The target is adenosylcobinamide-phosphate guanylyltransferase from Eubacteriales.

Target sequence: MIFIFGGKHQGKTTYALTQYGPKLNICDLATEKNLDNMYEADLIKNIQDGVSSLLQQEISPTNYFAANIDRLKHKILLGTEIGCGIVPLEQTKRIWRDETGRVYQILVSHAKVVERVWAGIAIRLKG

Starting minibinder sequence: DEMERLKKLQDEIQAKVAEYVKKNGLKNDEDAADLIADGVAEIYKRDGGKLSDKFLKGQVAALRDLLEDEFKFKFEMSADEIFEKVKSKI

Structure prediction before any mutation:
């Protein structure tokens, strides 16, 4: 599993396509609300929106990803950093930020490769 | 310091590009690629013409992702092809 994260619009998707191939089947969790569809894809983008979808279904995102991590073994996962350095006032957005961070920790611990993209430049953190 | 300044410059150019697309739209890959190349060339010139190709390619990637994510534009042109347009403007 490859995990690439960073701020919004830092070039994560274009970087992943340049590094790992131009013909990846992409599942975008910003628009795909049925997470079962992500297991048919090579690249899963917007993991933070998958966390939001699970929370809306009253499913623990950390339990969901921990239970299904083996099904993600050979995939590329992209996550946007949310609320970095800013604490949301709304409880729902605070929960979303905290749960997304916990999911990212699970992804980091299981990934062979972890990279952070800033201004289109990837920094290898693991592997 | 320098990284904060570069991030601020990136944010300013992304805002200008997004504003342009909101007002004018995008017709095709060539129009979108030219807009990206103009934005990246401005970053290069405002930083005094000393940014590496690696950093400039990263700015192409960032603007390409911006147009796909915020405006649902689907590029057929690769990031490398767009970068060639950047080189012609600097």
């Amino acid at each position: 599993m490859i995990f690439i994260f960073g701020g919004k619009h830092q070039g994560k998707t274009t970087y992943a396509l340049t590094q790992y191939g131009p013909k990846l089947n992409i599942c975008d969790l910003a628009t795909e609300k049925n997470l079962d569809n992500m297991y048919e894809a090579d690249l899963i983008k917007n993991i933070q929106d998958g966390v939001s979808s699970l929370l809306q279904q009253e499913i623990s995102p950390t339990n969901y990803f921990a239970a299904n991590i083996d099904r993600l073994k050979h995939k590329i996962l992209l996550g946007t950093e949310i609320g970095c350095g800013i604490v949301p006032l709304e409880q729902t957005k605070r929960i979303w930020r905290d749960e997304t961070g916990r999911v990212y920790q699970i992804l980091v611990s299981h990934a062979k490769v972890v990279e952070r993209v800033w201004a289109g430049i990837a920094i290898r953190l693991k592997g | 310091d320098e990284m904060e300044r570069l991030k601020k410059l990136q944010d300013e150019i992304q805002a200008k590009v997004a504003e342009y697309v909101k007002k004018n739209g995008l017709k095709n890959d060539e129009d979108a690629a030219d807009l990206i190349a103009d934005g990246v060339a401005e970053i290069y010139k405002r930083d005094g013409g000393k940014l590496s190709d690696k950093f400039l390619k990263g700015q192409v990637a960032a603007l390409r992702d911006l147009l796909e994510d915020e405006f649902k534009f689907k590029f057929e042109m690769s990031a490398d092809e767009i970068f060639e347009k950047v080189k012609s403007k600097i």

Nothing here has been measured: every structure and every effect on binding is a computer prediction.

## Mutant 1: Q10H

Modeling suggests that the binder gains affinity for the target with Q10H. The binder's Q10, in helix 1, hydrogen-bonds to a target loop residue that happens to be Q10 as well. Histidine keeps that bond and also rests against target A119, on a second loop. The gain probably comes from a ring that offers both a polar edge and a flat face. Q10H is carried forward.

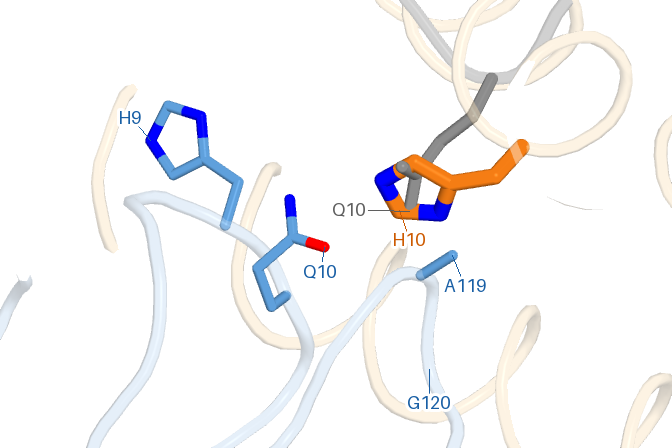
Q10H beside target H9, Q10, A119 and G120, with the old side chain in gray, the new one in orange and target residues in blue. The close-ups each come from a single predicted structure, whose polar contacts are dashed; a bond that most other predictions lack is treated as absent in the text.

## Mutant 2: H10K

With H10K, the binder is predicted to grip the target far worse than the best design so far. No reliable complex emerges, so there are no new contacts to inspect. Lysine is flexible and positively charged, and it may be unable to reproduce the way histidine bonds to target Q10 while lying against A119. Histidine stays.

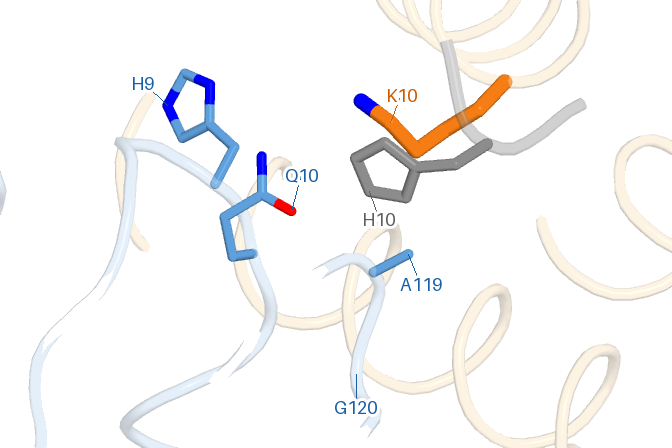
H10K next to target H9, Q10, A119 and G120.

## Mutant 3: M3G + A61V + A62V

The modeled affinity of M3G + A61V + A62V is far lower than that of the best design so far, and its placement on the target is uncertain. Glycine removes the helix 1 side chain that leaned on target W118. In helix 3, branched valines replace the alanines that touched target T14 and Q10. Lost packing, crowding or weaker helices could each be responsible, and this mutant cannot separate them.

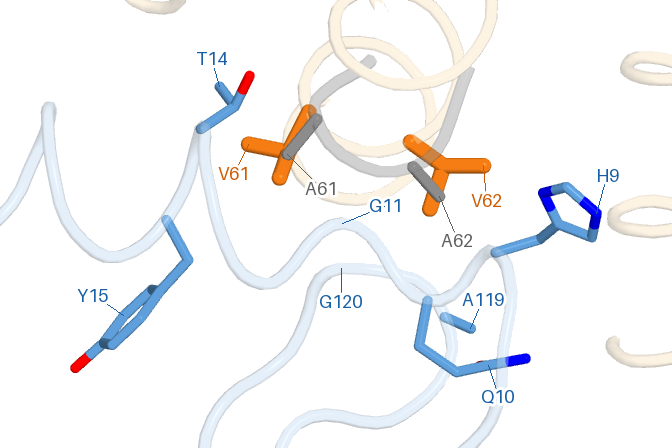
A61V + A62V among target H9, Q10, G11, T14, Y15, A119 and G120.

## Mutant 4: F55M + D65E + L66V

If F55M + D65E + L66V is made, binding is expected to be much poorer. The model finds no convincing pose. All three positions lie in helix 3, where F55 contacted target I121 and L66 contacted target H9.

The binder's D65 hydrogen-bonded to the backbone of target K12, T13 and T14, and to the T14 side chain. This stretch resembles a phosphate-binding loop, whose backbone NH groups suit a negative charge. Glutamate keeps the charge but may reach too far, although the other mutations could be equally to blame.

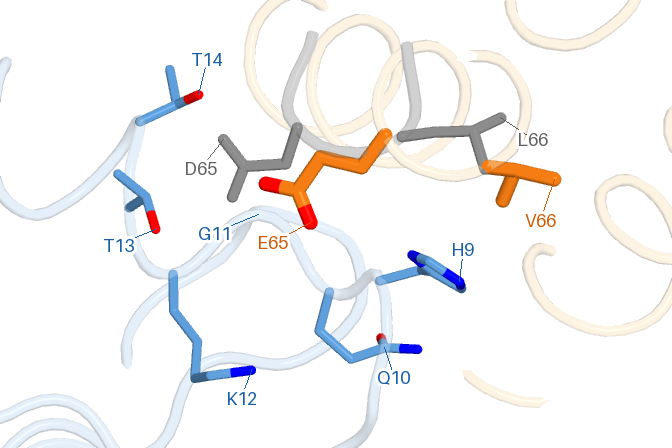
D65E + L66V alongside target H9, Q10, G11, K12, T13 and T14.

## Mutant 5: N28S

The N28S mutant is predicted to bind more avidly than the best design so far. Position 28 sits in a binder loop, and neither asparagine nor serine makes lasting contact with the target, so the contacts do not explain the gain. An effect on the binder's own fold is possible. N28S joins Q10H in the design.

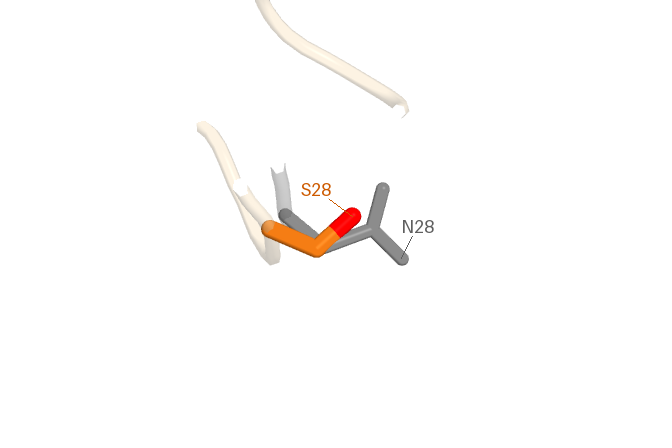
N28S, with no target residue close enough to draw.

## Mutant 6: E42D + A61I + R64Y

When E42D + A61I + R64Y is applied, the modeled hold on the target weakens. Position 42, in helix 2, has no stable target contact either way. Isoleucine at 61 reaches beyond alanine's partner, target T14, to touch G11 and Y15 too. Tyrosine at 64 still lies against T14 but lacks arginine's hydrogen bond to it.

Elsewhere, binder K54 picks up target I121 and D65 settles against T14. However, binder H10 and A62 lose their contacts with target Q10, and D65 loses its bond to the K12 backbone. The lost hydrogen bonds plausibly outweigh the added packing, and the set is dropped.

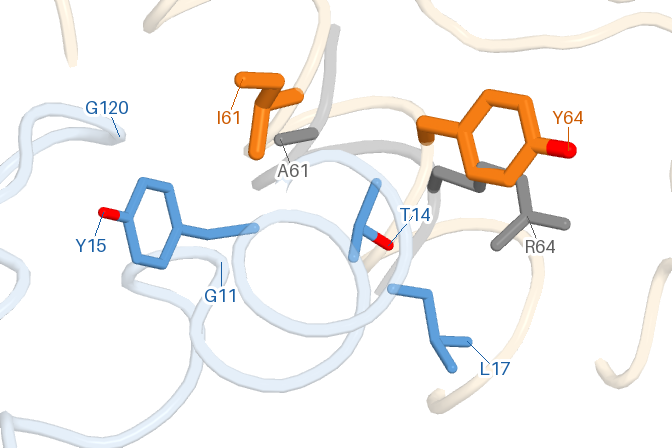
A61I + R64Y near target G11, T14, Y15, L17 and G120.

## Mutant 7: A62F

Modeling suggests that A62F costs the binder a great deal of affinity. The binder's alanine sits against target Q10, close to where the target's two loops meet. With phenylalanine, the binder no longer docks in a trustworthy way. The simplest reading is that there is no room here for an aromatic ring, and A62 is kept.

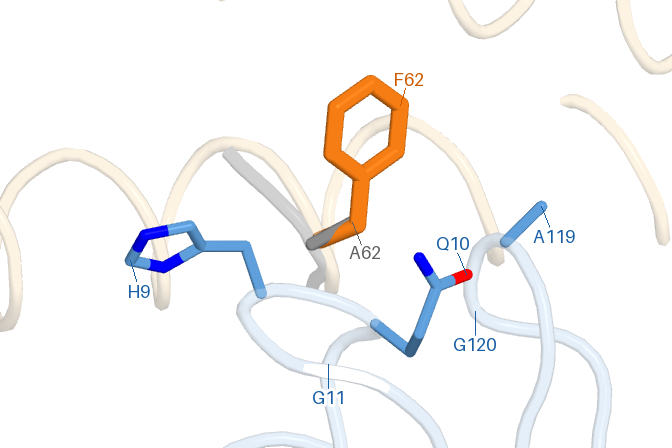
A62F with target H9, Q10, G11, A119 and G120.

## Mutant 8: E70P

With E70P, the predicted grip is far worse. The binder's E70, in helix 3, forms a salt bridge with target K8 and both touches and hydrogen-bonds to H9. Proline keeps only the touch. Neighboring D69 gains a backbone hydrogen bond to target H9 but loses its salt bridge to target K45.

Proline has no charge and no backbone NH to continue a helix, so it probably both removes an attraction and distorts this part of the binder. Glutamate stays.

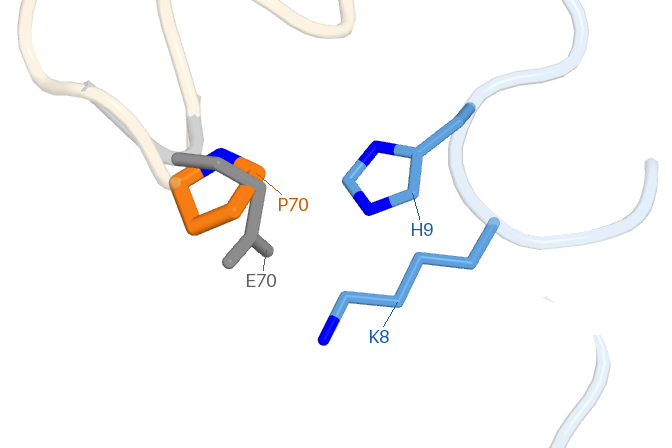
E70P beside target K8 and H9.

## Mutant 9: M3K + D34N + A61I

The modeled affinity of M3K + D34N + A61I is higher than that of the best design so far. Lysine at 3 lies against target W118 as methionine did, presumably using its long hydrocarbon stem. Position 34, in helix 2, makes no lasting contact before or after. Isoleucine at 61 spreads across target G11, T14, Y15 and G120, where alanine met only T14. Binder D65 also nestles against T14, while A62 eases away from target Q10.

A61I also appeared in mutant 6, but this time R64 is present and the hydrogen bonds from H10 and D65 survive. The broader nonpolar contact is an appealing explanation, though A61I is never tested alone. All three mutations are carried forward.

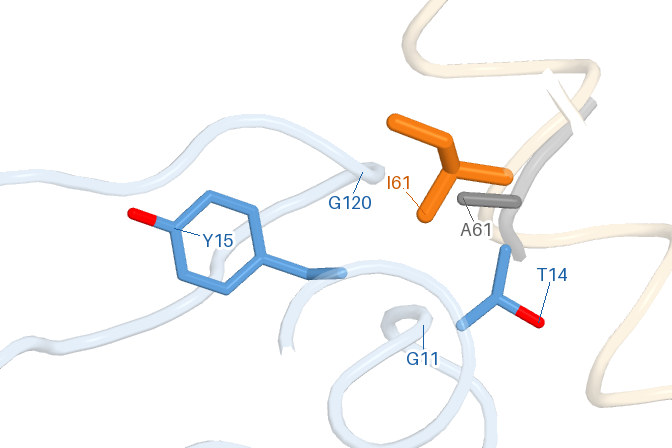
A61I against target G11, T14, Y15 and G120.

## Mutant 10: A62V

If A62V is made, binding is expected to be poorer. In the best design so far, alanine only grazes target H9, Q10, G11 and G120. Valine makes firmer contact with Q10 and reaches A119, but there is a cost farther along helix 3. Binder L66 leaves target H9, and E70 loses both its salt bridge to K8 and its hydrogen bond to H9. The extra bulk seems to nudge the helix away from more valuable partners, so alanine remains.

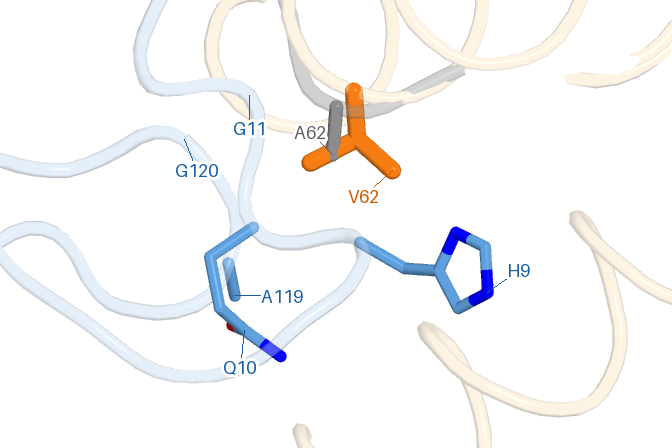
A62V near target H9, Q10, G11, A119 and G120.

## Mutant 11: K3P + D65G + L66V

The K3P + D65G + L66V mutant is predicted to bind far less avidly than the best design so far. Its position on the target cannot be modeled with confidence. Proline replaces the lysine that met target W118, glycine removes the carboxylate that bonded to target K12 through T14, and valine shortens the side chain beside target H9. Losing D65 is a natural suspect, but all three replacements are also less favorable in a helix.

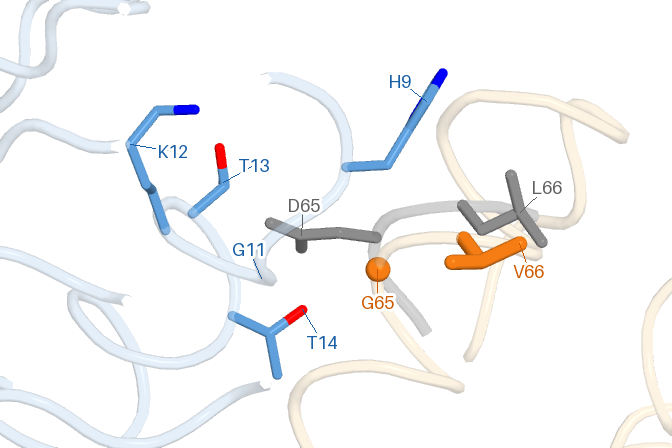
D65G + L66V with target H9, G11, K12, T13 and T14.

## Mutant 12: A62F

Applied to the design that now carries I61, A62F is expected to weaken binding sharply. As in mutant 7, no dependable pose is found. Alanine's light contact with target H9, Q10, G11 and G120 might look like spare room, but together with the valine result, this points to a gap that suits only a small side chain.

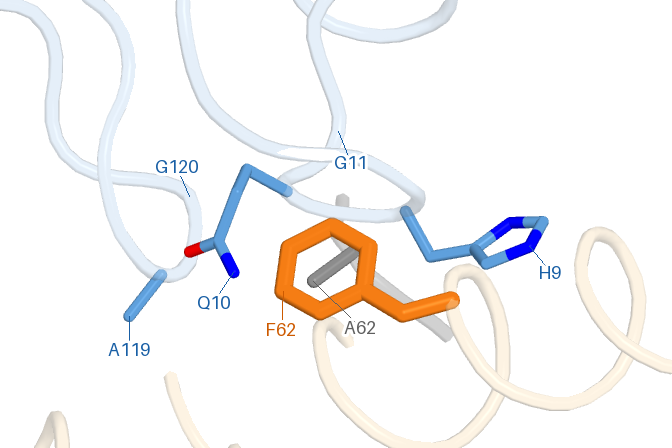
A62F in the updated design, beside target H9, Q10, G11, A119 and G120.

## Mutant 13: D65L

Modeling suggests a large loss of affinity with D65L, and it yields no credible complex. Here position 65 is changed by itself. Aspartate fits against target G11, T13 and T14 while hydrogen-bonding to the backbone from K12 to T14 and to the T14 side chain.

Leucine has a similar branched shape and suits helices, but it cannot accept hydrogen bonds. It would probably cover the target's backbone NH groups while leaving them without a partner. The glutamate and glycine mutants, though they carried other changes, also fit a need for a short, charged side chain.

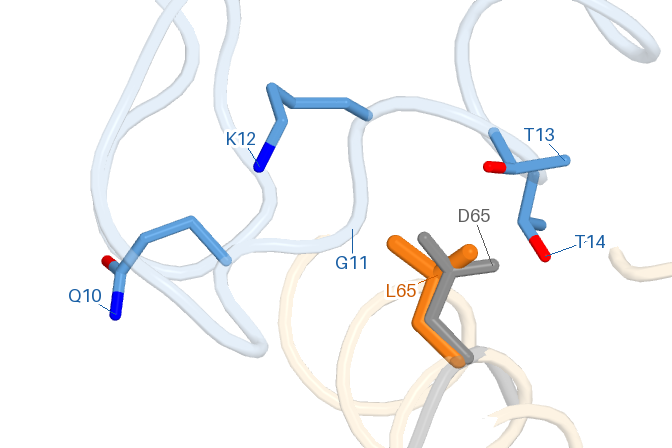
D65L laid onto the earlier design's pose, with target Q10, G11, K12, T13 and T14.

## Mutant 14: Q14E + L66T + A79I

With Q14E + L66T + A79I, the binder is predicted to grip far worse, and its pose is unresolved. Binder Q14, in helix 1, began with a hydrogen bond to the backbone of target H9 but by now only brushes that residue, and glutamate adds a charge there. Threonine puts a small polar group where L66 lay against H9. In helix 4, isoleucine adds bulk where A79 skimmed target T14 and T18. Any of these could cause the loss, and none is kept.

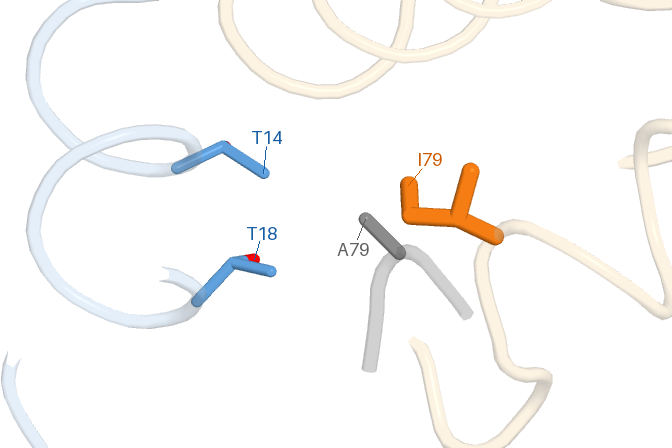
A79I next to target T14 and T18.

## Mutant 15: S88A

The modeled affinity of S88A is about the same as that of the best design so far. Position 88 lies near the end of helix 4, and neither serine nor alanine engages the target, which fits the lack of effect. The mutation is not carried forward.

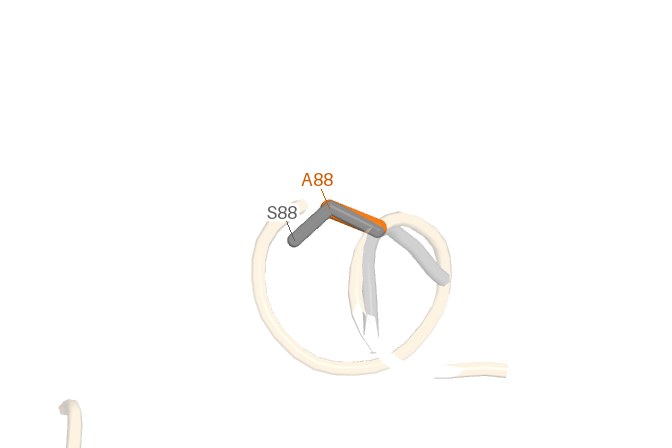
S88A, with no target residue near enough to show.

## Mutant 16: A62S

If A62S is made, binding is expected to be comparable. Serine makes a clearer contact with target Q10 than alanine does, while binder K3 loses touch with target W118. Serine is only slightly larger than alanine, which supports the idea that size matters more than polarity at position 62. With no clear gain, alanine stays.

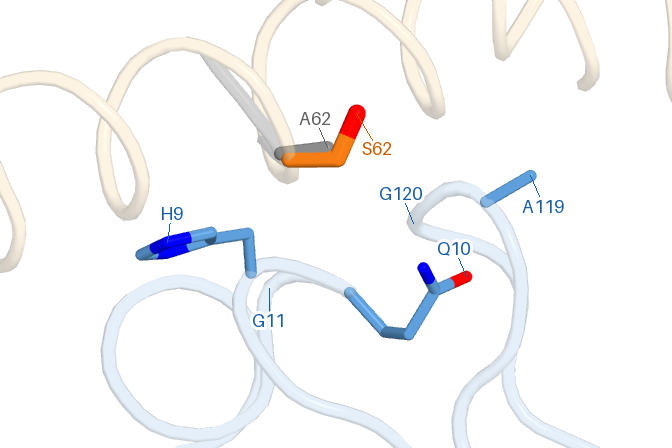
A62S among target H9, Q10, G11, A119 and G120.

## The final design

The best design overall is mutant 9, which differs from the start by M3K + Q10H + N28S + D34N + A61I. It is predicted to bind far better than the starting design, and its interface is modeled with confidence.

Final sequence: DEKERLKKLHDEIQAKVAEYVKKNGLKSDEDAANLIADGVAEIYKRDGGKLSDKFLKGQVIALRDLLEDEFKFKFEMSADEIFEKVKSKI

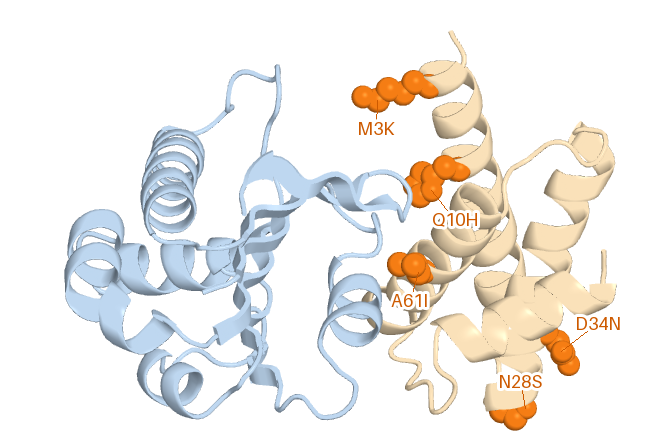
The final complex, with the target in pale blue, the binder in pale orange and side chains that differ from the start as orange spheres.

## What this target wants

The predictions favor a binder whose helix 3 lies closely along the target stretch from K8 to Y15. At its center is an aspartate at 65, bonded to the backbone of target K12, T13 and T14. Acidic side chains at 69 and 70 pair with target K45 and K8. Binder R64 hydrogen-bonds to target T14, L66 rests against H9, and Q59 bonds to the A119 backbone, although none of these three is tested alone.

Neighboring positions appear to have different needs. Position 61 accommodates a nonpolar isoleucine spanning target G11, T14, Y15 and G120, whereas position 62 does best with alanine or serine. On helix 1, histidine is favored at 10, where it reaches target Q10 and A119, and the long side chains at 3 and 7 lie against target W118.

The predictions argue against bulk at 62, lysine at 10, proline at 70 and a nonpolar replacement for D65. They also caution against adding packing at the expense of existing hydrogen bonds and salt bridges.